# Nanobody substitutions against an ankyrin repeat protein

A methionine at the very start of the chain marks this binding site, alongside a hydrophobic stretch of helix and several acidic side chains. The target is an ankyrin repeat domain-containing protein from Actinomycetes, and the binder is a nanobody. All structures and binding changes here are computational predictions, not observations.

Target sequence: MTPAHLAVEMEDLPRLRELLDGGADIEEVDGELTLLQHAIDTEIDGHTQTGEPLHVDVTAYLLARGADPLASPLASGAGSALHMAQLRGHWLAVALIEAFVKRRG

Starting nanobody: ELQLVESGGGLVQAGGSLTVSCAASGSISGIIILGWSRQAPGKERELVAGIYRFGHTRYADTVKGRFTISRDNAKNTLYLQMNSLKPEDTAMYYCAALTGGNYKSGEYDYWGQGTQVTVSG

Predicted starting complex, target first:
């Protein structure tokens, strides 16, 4: 697992910021997931498996850094991050991505 | 201290199947990733498969579609189901863990002793 994907897994935003500022690829794929897909997966899995409130801060930060929520890179095999958020029921990520895409589009 | 003990290795014919297991004991609460690596004689150790703390899995391209990693949290046991085995899958298979105290290094920090898988034919 790359350092950036580990930071996403740990939801370590200060570390993720350091890595992205240091030139980590915002669209980097590890384990068939982009950083954004990984964030959505971790946020919803953390919520469902631990009972912690659903949050969206890692997803939001990656969008702010320029991650593409509509890309479906073949190497990831997971569809787009928006598709994953819809399929997994991550309603905060869906709302955020839809608003983000609408403002750009 | 975290201990990892592999079992279930053996001799199998090409095209066959085998499941290897890894029992985790000791300080297990800090585990972020459990995974399998393998090392064939004269080769570098390579990552085979991993499972993140919330269950997301990853696989090396050489094993995708043939191997399945899974975890039984109640038993603290990691499994690797290996199907459609090939002679090139012959290796010592190691269980490994990345813990939260060392995650920034990106290197697994605990390793088992390994279990031998030999694929003939």
């Amino acid at each position: 697992m790359t350092p950036a994907h580990l930071a996403v897994e740990m939801e370590d935003l200060p570390r993720l910021r350091e890595l992205l500022d240091g030139g980590a690829d915002i669209e980097e794929v590890d384990g068939e997931l982009t950083l954004l897909q990984h964030a959505i997966d971790t946020e919803i899995d953390g919520h469902t498996q631990t009972g912690e409130p659903l949050h969206v801060d890692v997803t939001a930060y990656l969008l702010a850094r320029g991650a593409d929520p509509l890309a479906s890179p073949l190497a990831s095999g997971a569809g787009s991050a928006l598709h994953m958020a819809q399929l997994r029921g991550h309603w905060l990520a869906v709302a955020l991505i839809e608003a983000f895409v609408k403002r750009r589009g | 201290e975290l201990q990892l003990v592999e079992s279930g290795g053996g001799l199998v014919q090409a095209g066959g199947s085998l499941t290897v297991s890894c029992a985790a004991s000791g300080s297990i609460s800090g585990i972020i990733i459990l995974g399998w690596s393998r090392q064939a004689p004269g080769k570098e150790r390579e990552l085979v498969a991993g499972i993140y703390r919330f269950g997301h899995t990853r696989y090396a391209d050489t094993v995708k579609g043939r191997f399945t990693i899974s975890r039984d949290n109640a038993k603290n046991t990691l499994y690797l189901q290996m199907n459609s085995l090939k002679p090139e899958d012959t290796a010592m298979y190691y269980c490994a863990a990345l813990t939260g105290g060392n995650y920034k290094s990106g290197e697994y920090d605990y390793w088992g002793q390994g279990t031998q898988v030999t694929v003939s034919g």

Numbering is sequential along each chain. Each round modifies the incumbent, the best design so far, and is compared with it.

## Round 1: Arg53→His and Tyr103→Phe

With Arg53→His and Tyr103→Phe, the nanobody is predicted to bind far more weakly. Arg53 in CDR2 forms a salt bridge and hydrogen bonds with target Glu9. Tyr103 in CDR3 lies against target Met10 and hydrogen-bonds to Asp12. The variant has no reliable pose, and the loss cannot be divided between the substitutions.

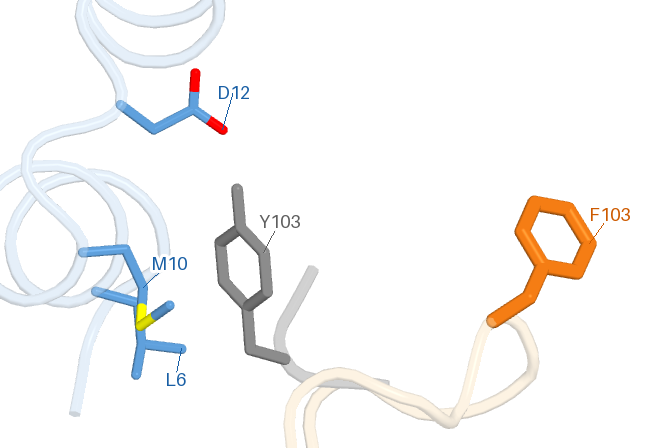
Tyr103→Phe, overlaid on the earlier pose near target Leu6, Met10 and Asp12, with the old side chain gray, the new one orange and target residues blue. Each close-up shows one of several predicted models, with close polar atoms joined by dashes; the text follows the consensus of the predictions, so the two can differ.

## Round 2: Ile32→Val and Ile33→Val

Ile32→Val and Ile33→Val in CDR1 are computed to be favorable, and both enter the incumbent. Each side chain loses a carbon but keeps its target partner, Met10 for Val32 and Met1 for Val33. Binder Tyr103 also gains contact with target Leu6, so the trimmed pair may let the nanobody settle closer.

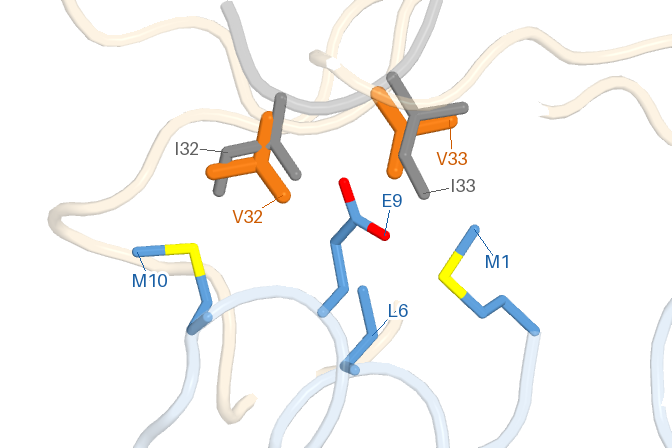
Ile32→Val and Ile33→Val beside target Met1, Leu6, Glu9 and Met10.

## Round 3: Arg58→Lys and Leu98→Glu

Arg58→Lys with Leu98→Glu gives a large predicted loss. Arg58 in CDR2 touches target Met1 and pairs with Asp30, while Leu98 in CDR3 rests on target Leu6. The variant cannot be placed with confidence. A carboxylate facing a leucine plausibly contributes, since it sheds water without gaining a polar partner.

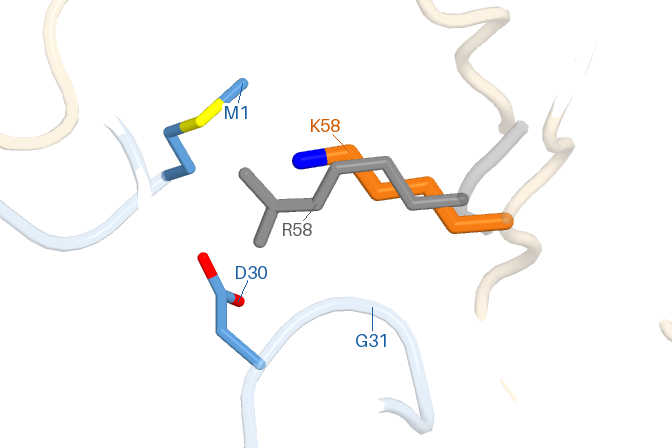
Arg58→Lys near target Met1, Asp30 and Gly31.

## Round 4: Arg53→Ser

The Arg53→Ser variant is expected to be a much weaker binder. Serine is short and neutral, so it cannot reproduce the salt bridge to target Glu9. This substitution alone leaves the pose uncertain, suggesting that the arginine is an anchor.

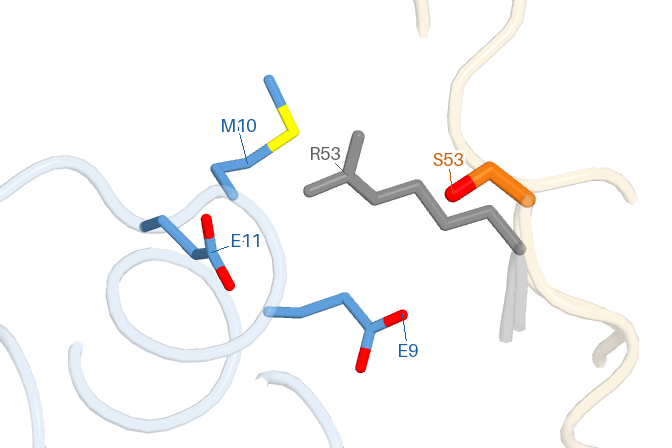
Arg53→Ser beside target Glu9, Met10 and Glu11.

## Round 5: Phe54→Arg and Leu98→Arg

Phe54→Arg plus Leu98→Arg is computed to be strongly unfavorable. Phe54 in CDR2 covers target Thr42, Asp45, Gly46 and Gln49, and its backbone hydrogen-bonds to Gln49. No dependable pose emerges. Even on an acidic target, arginines may be poor replacements for this ring and for the leucine facing target Leu6.

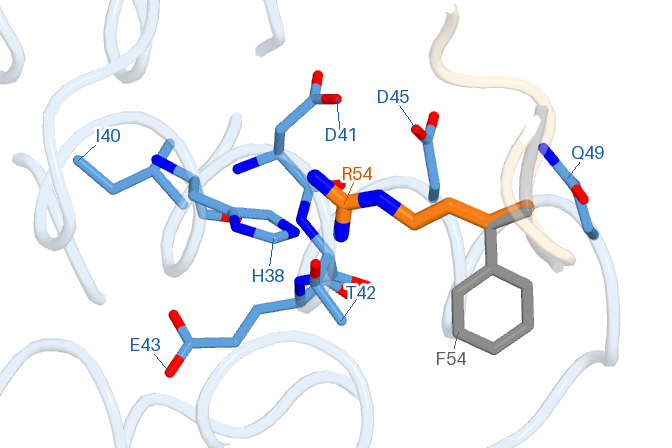
Phe54→Arg, overlaid on the earlier pose, with target residues including His38, Thr42, Asp45 and Gln49.

## Round 6: Phe54→Leu and Arg58→His

Combining Phe54→Leu with Arg58→His brings a predicted loss. Leucine offers the target helix less flat surface, and the shorter, mostly neutral histidine is unlikely to keep the salt bridge to target Asp30. Either could matter, but the variant's placement is unresolved.

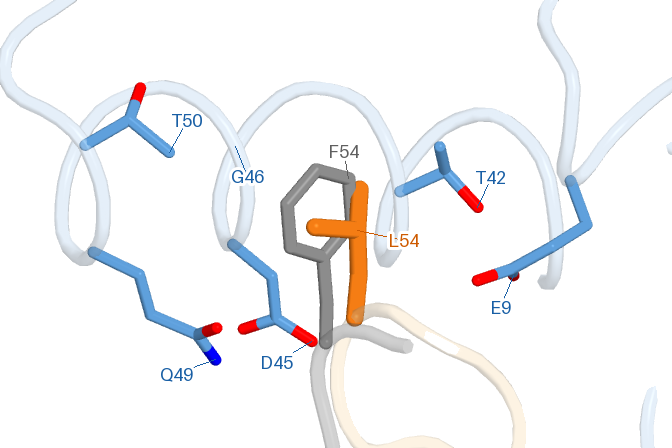
Phe54→Leu among target Thr42, Asp45, Gly46, Gln49 and Thr50.

## Round 7: Lys104→Asp

With Lys104→Asp in CDR3, the design is predicted to bind more weakly. The lysine lies against target Arg15, whereas aspartate hardly reaches it. Length appears to count for more here than opposite charge.

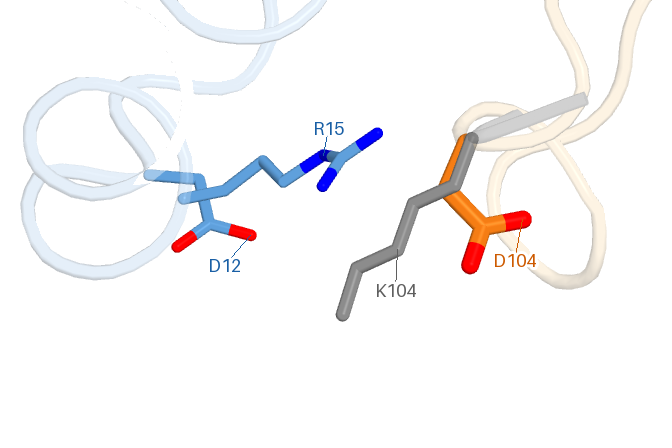
Lys104→Asp near target Asp12 and Arg15.

## Round 8: Arg53→Thr and Tyr103→Asp

A large predicted loss follows Arg53→Thr and Tyr103→Asp. Threonine cannot form a salt bridge with target Glu9, and aspartate removes the ring from target Leu6 and Met10 while bringing like charge near Asp12. These explanations are inferences, as the model finds no convincing pose.

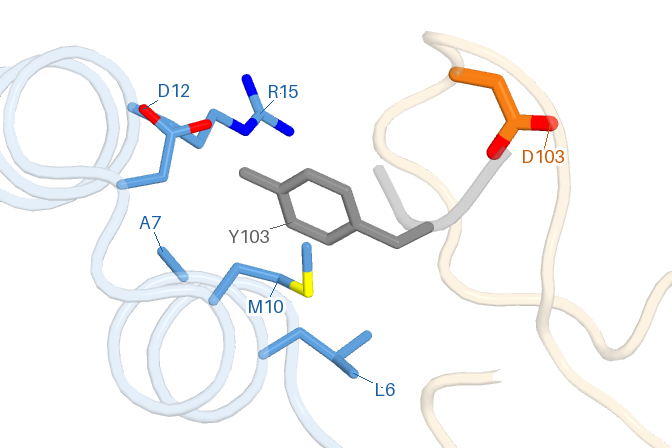
Tyr103→Asp, overlaid on the earlier pose near target Leu6, Ala7, Met10, Asp12 and Arg15.

## Round 9: Tyr103→Phe

On its own, Tyr103→Phe is computed to be strongly unfavorable. It removes only the hydroxyl that hydrogen-bonds to target Asp12, yet the pose becomes unreliable. That bond probably helps fix the ring over target Leu6 and Met10.

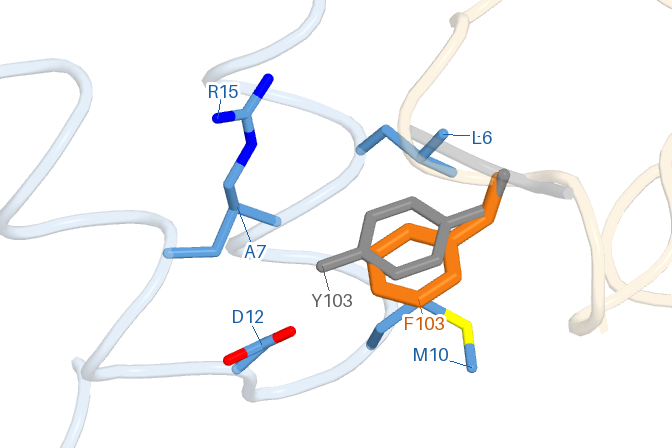
Tyr103→Phe with target Leu6, Ala7, Met10, Asp12 and Arg15.

## Round 10: Gly106→Val

Gly106→Val in CDR3 yields a predicted gain and is carried forward. Glycine only grazes target Leu6, but valine fits against Met1, Pro3 and Leu6. Binder Leu98 and Tyr108 now also meet target Met1, and binder Phe54 reaches target Thr50. The branched side chain seems to fill a hydrophobic gap and draw the surrounding interface together.

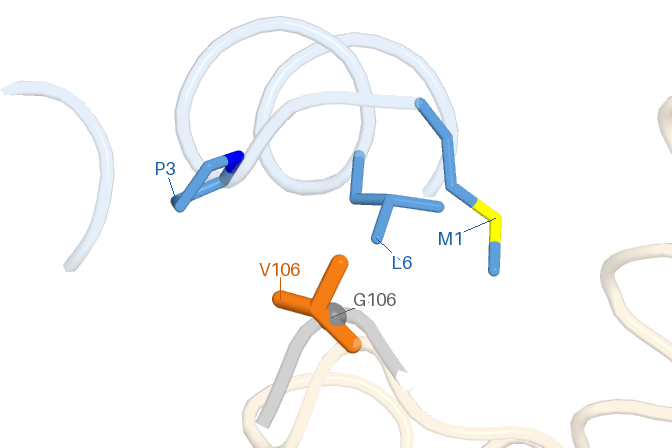
Gly106→Val beside target Met1, Pro3 and Leu6.

## Round 11: Phe54→Leu and Arg58→Lys

Phe54→Leu with Arg58→Lys is expected to make a far weaker binder. Hydrophobicity and charge are conserved, yet there is no trustworthy pose. Side-chain shape may therefore matter along the target helix from Thr42 to Thr50, at target Asp30, or at both.

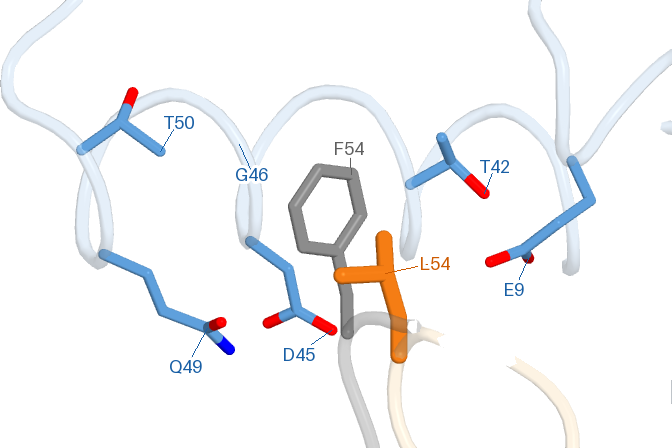
Phe54→Leu with target Glu9, Thr42, Asp45, Gly46, Gln49 and Thr50.

## Round 12: Gly100→Leu

Gly100→Leu in CDR3 is computed to be about neutral, so the incumbent stands. Leucine makes fuller contact with target Met10, which binder Arg53 now touches too. However, binder Tyr103 loses packing against target Leu6 and Asp12, and binder Lys104 leaves target Arg15. The new contacts apparently just offset the lost ones.

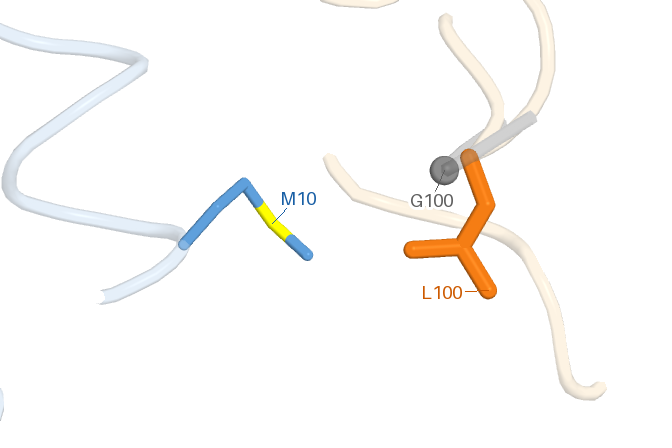
Gly100→Leu next to target Met10.

## Round 13: Leu98→Tyr and Tyr103→Met

The variant carrying Leu98→Tyr and Tyr103→Met is predicted to bind much more weakly. Tyr98 still meets target Met1 and Leu6. Met103 keeps only target Met10, giving up Leu6, Ala7 and the hydrogen bond to Asp12. Binder Phe54, Lys104 and Val106 lose contacts as well. The pattern points toward position 103, although the bulkier Tyr98 may share the blame.

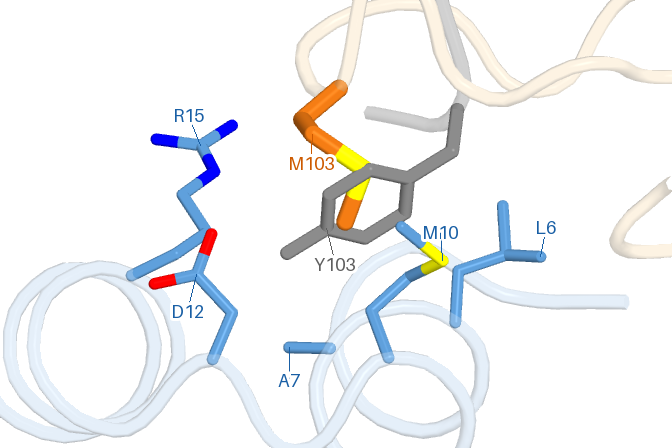
Tyr103→Met, with the old binder overlaid on the new pose, near target Leu6, Ala7, Met10, Asp12 and Arg15.

## Round 14: Arg58→Tyr and Lys104→Tyr

Together, Arg58→Tyr and Lys104→Tyr are computed to be unfavorable. Tyr58 retains contact with target Met1 but forfeits the Asp30 salt bridge. Tyr104 stays on target Arg15 and adds a hydrogen bond to Asp12, while binder Tyr103 slips off target Leu6. The added bond seems insufficient to repay those losses.

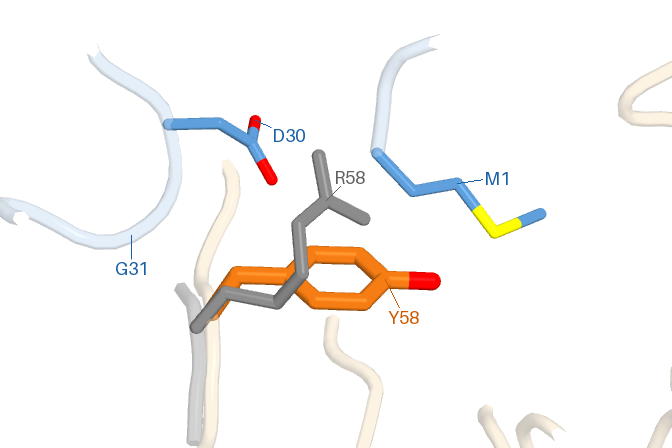
Arg58→Tyr near target Met1, Asp30 and Gly31.

## Round 15: Arg58→Lys

Arg58→Lys alone produces a predicted loss. Lysine keeps both the contact with target Met1 and the salt bridge to Asp30, so the contacts do not explain the result. Arginine's broad, flat guanidinium group may simply make the same interactions with better geometry.

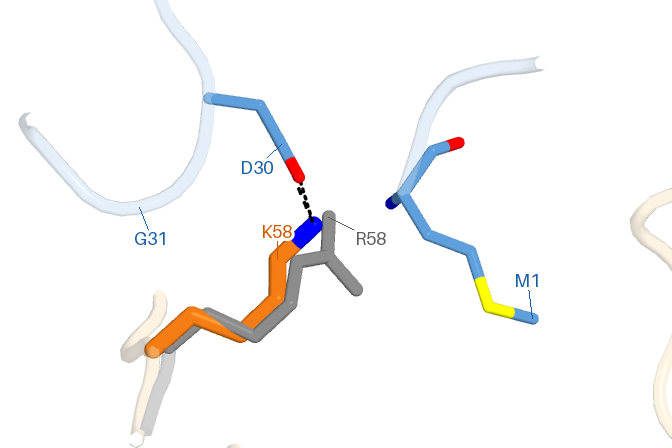
Arg58→Lys beside target Met1, Asp30 and Gly31.

## Round 16: Gly100→Pro and Gly101→Glu

With Gly100→Pro and Gly101→Glu, the design is predicted to bind more tightly and becomes the incumbent. The contacts offer no explanation: position 100 still only brushes target Met10, and position 101 has no steady partner before or after. Replacing two flexible glycines may stiffen CDR3 in a useful shape, but neither substitution can be credited separately.

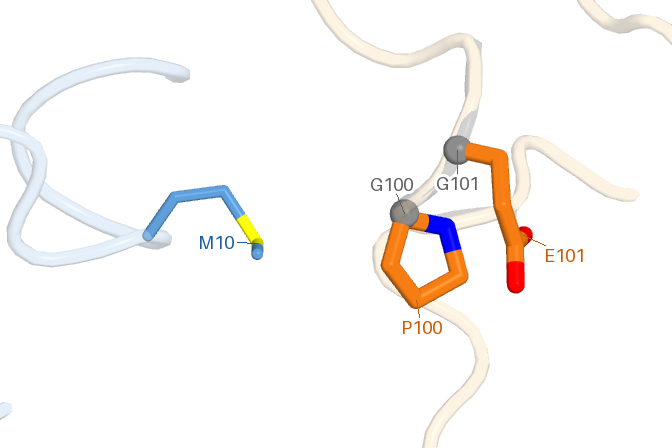
Gly100→Pro and Gly101→Glu near target Met10.

## Round 17: Leu98→Tyr and Tyr103→Gly

Leu98→Tyr paired with Tyr103→Gly results in a large predicted loss. Gly103 scarcely touches target Leu6 and abandons Ala7, Met10 and Asp12. Tyr98 holds target Leu6 but loses Met1, as do binder Arg58 and Tyr108. New contacts from binder Tyr52 to target Met1 and binder Pro100 to target Met10 do not appear to compensate. The missing Tyr103 is a likely cause, though Leu98→Tyr is never tested alone.

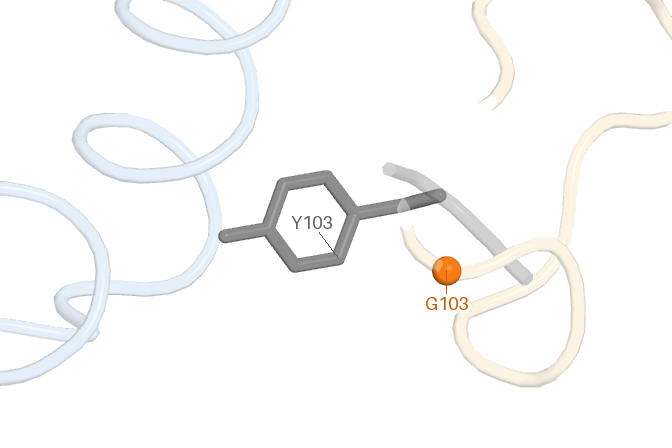
Tyr103→Gly, with the old binder overlaid on the new pose and no target residue close enough to be drawn.

## Ile32→Val, Ile33→Val, Gly100→Pro, Gly101→Glu and Gly106→Val combined

The best design overall is the incumbent from round 16, which also carries the substitutions from rounds 2 and 10. It is expected to be a far stronger binder than the starting nanobody, and its interface is modelled with confidence.

Final nanobody: ELQLVESGGGLVQAGGSLTVSCAASGSISGIVVLGWSRQAPGKERELVAGIYRFGHTRYADTVKGRFTISRDNAKNTLYLQMNSLKPEDTAMYYCAALTPENYKSVEYDYWGQGTQVTVSG

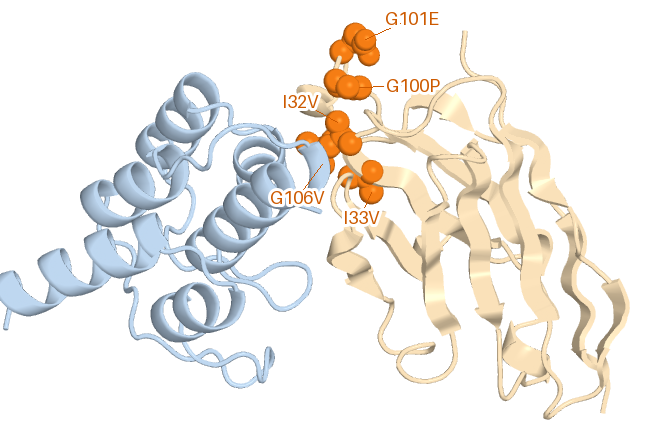
The whole final complex, with the target pale blue, the binder pale orange and side chains that differ from the start as orange spheres.

## What this target wants from a binder

The predictions favor specific partners for the target's acidic residues: binder Arg53 for Glu9, the Tyr103 hydroxyl for Asp12, and Arg58 for Asp30. Single substitutions support each, with large predicted losses at positions 53 and 103. Binder Phe54 covers the target helix from Thr42 to Thr50, though the case for its ring rests on paired substitutions. Untested contacts join binder Tyr52 to target Glu9, Asp30 and His38, binder His56 to target Gly31 and Leu33, and the binder's framework Lys64 to target Glu32.

Around target Met1, Pro3, Leu6 and Met10, the predictions favor modest hydrophobic side chains: valines at binder positions 32, 33 and 106, with Leu98 retained. They also favor the Pro100 and Glu101 pair over glycines in CDR3, and the long Lys104 over aspartate beside target Arg15.

They argue against swapping the polar anchors even for close relatives, and against added bulk that displaces neighboring contacts for no net gain. More tentatively, they discourage charge at binder positions 54 and 98.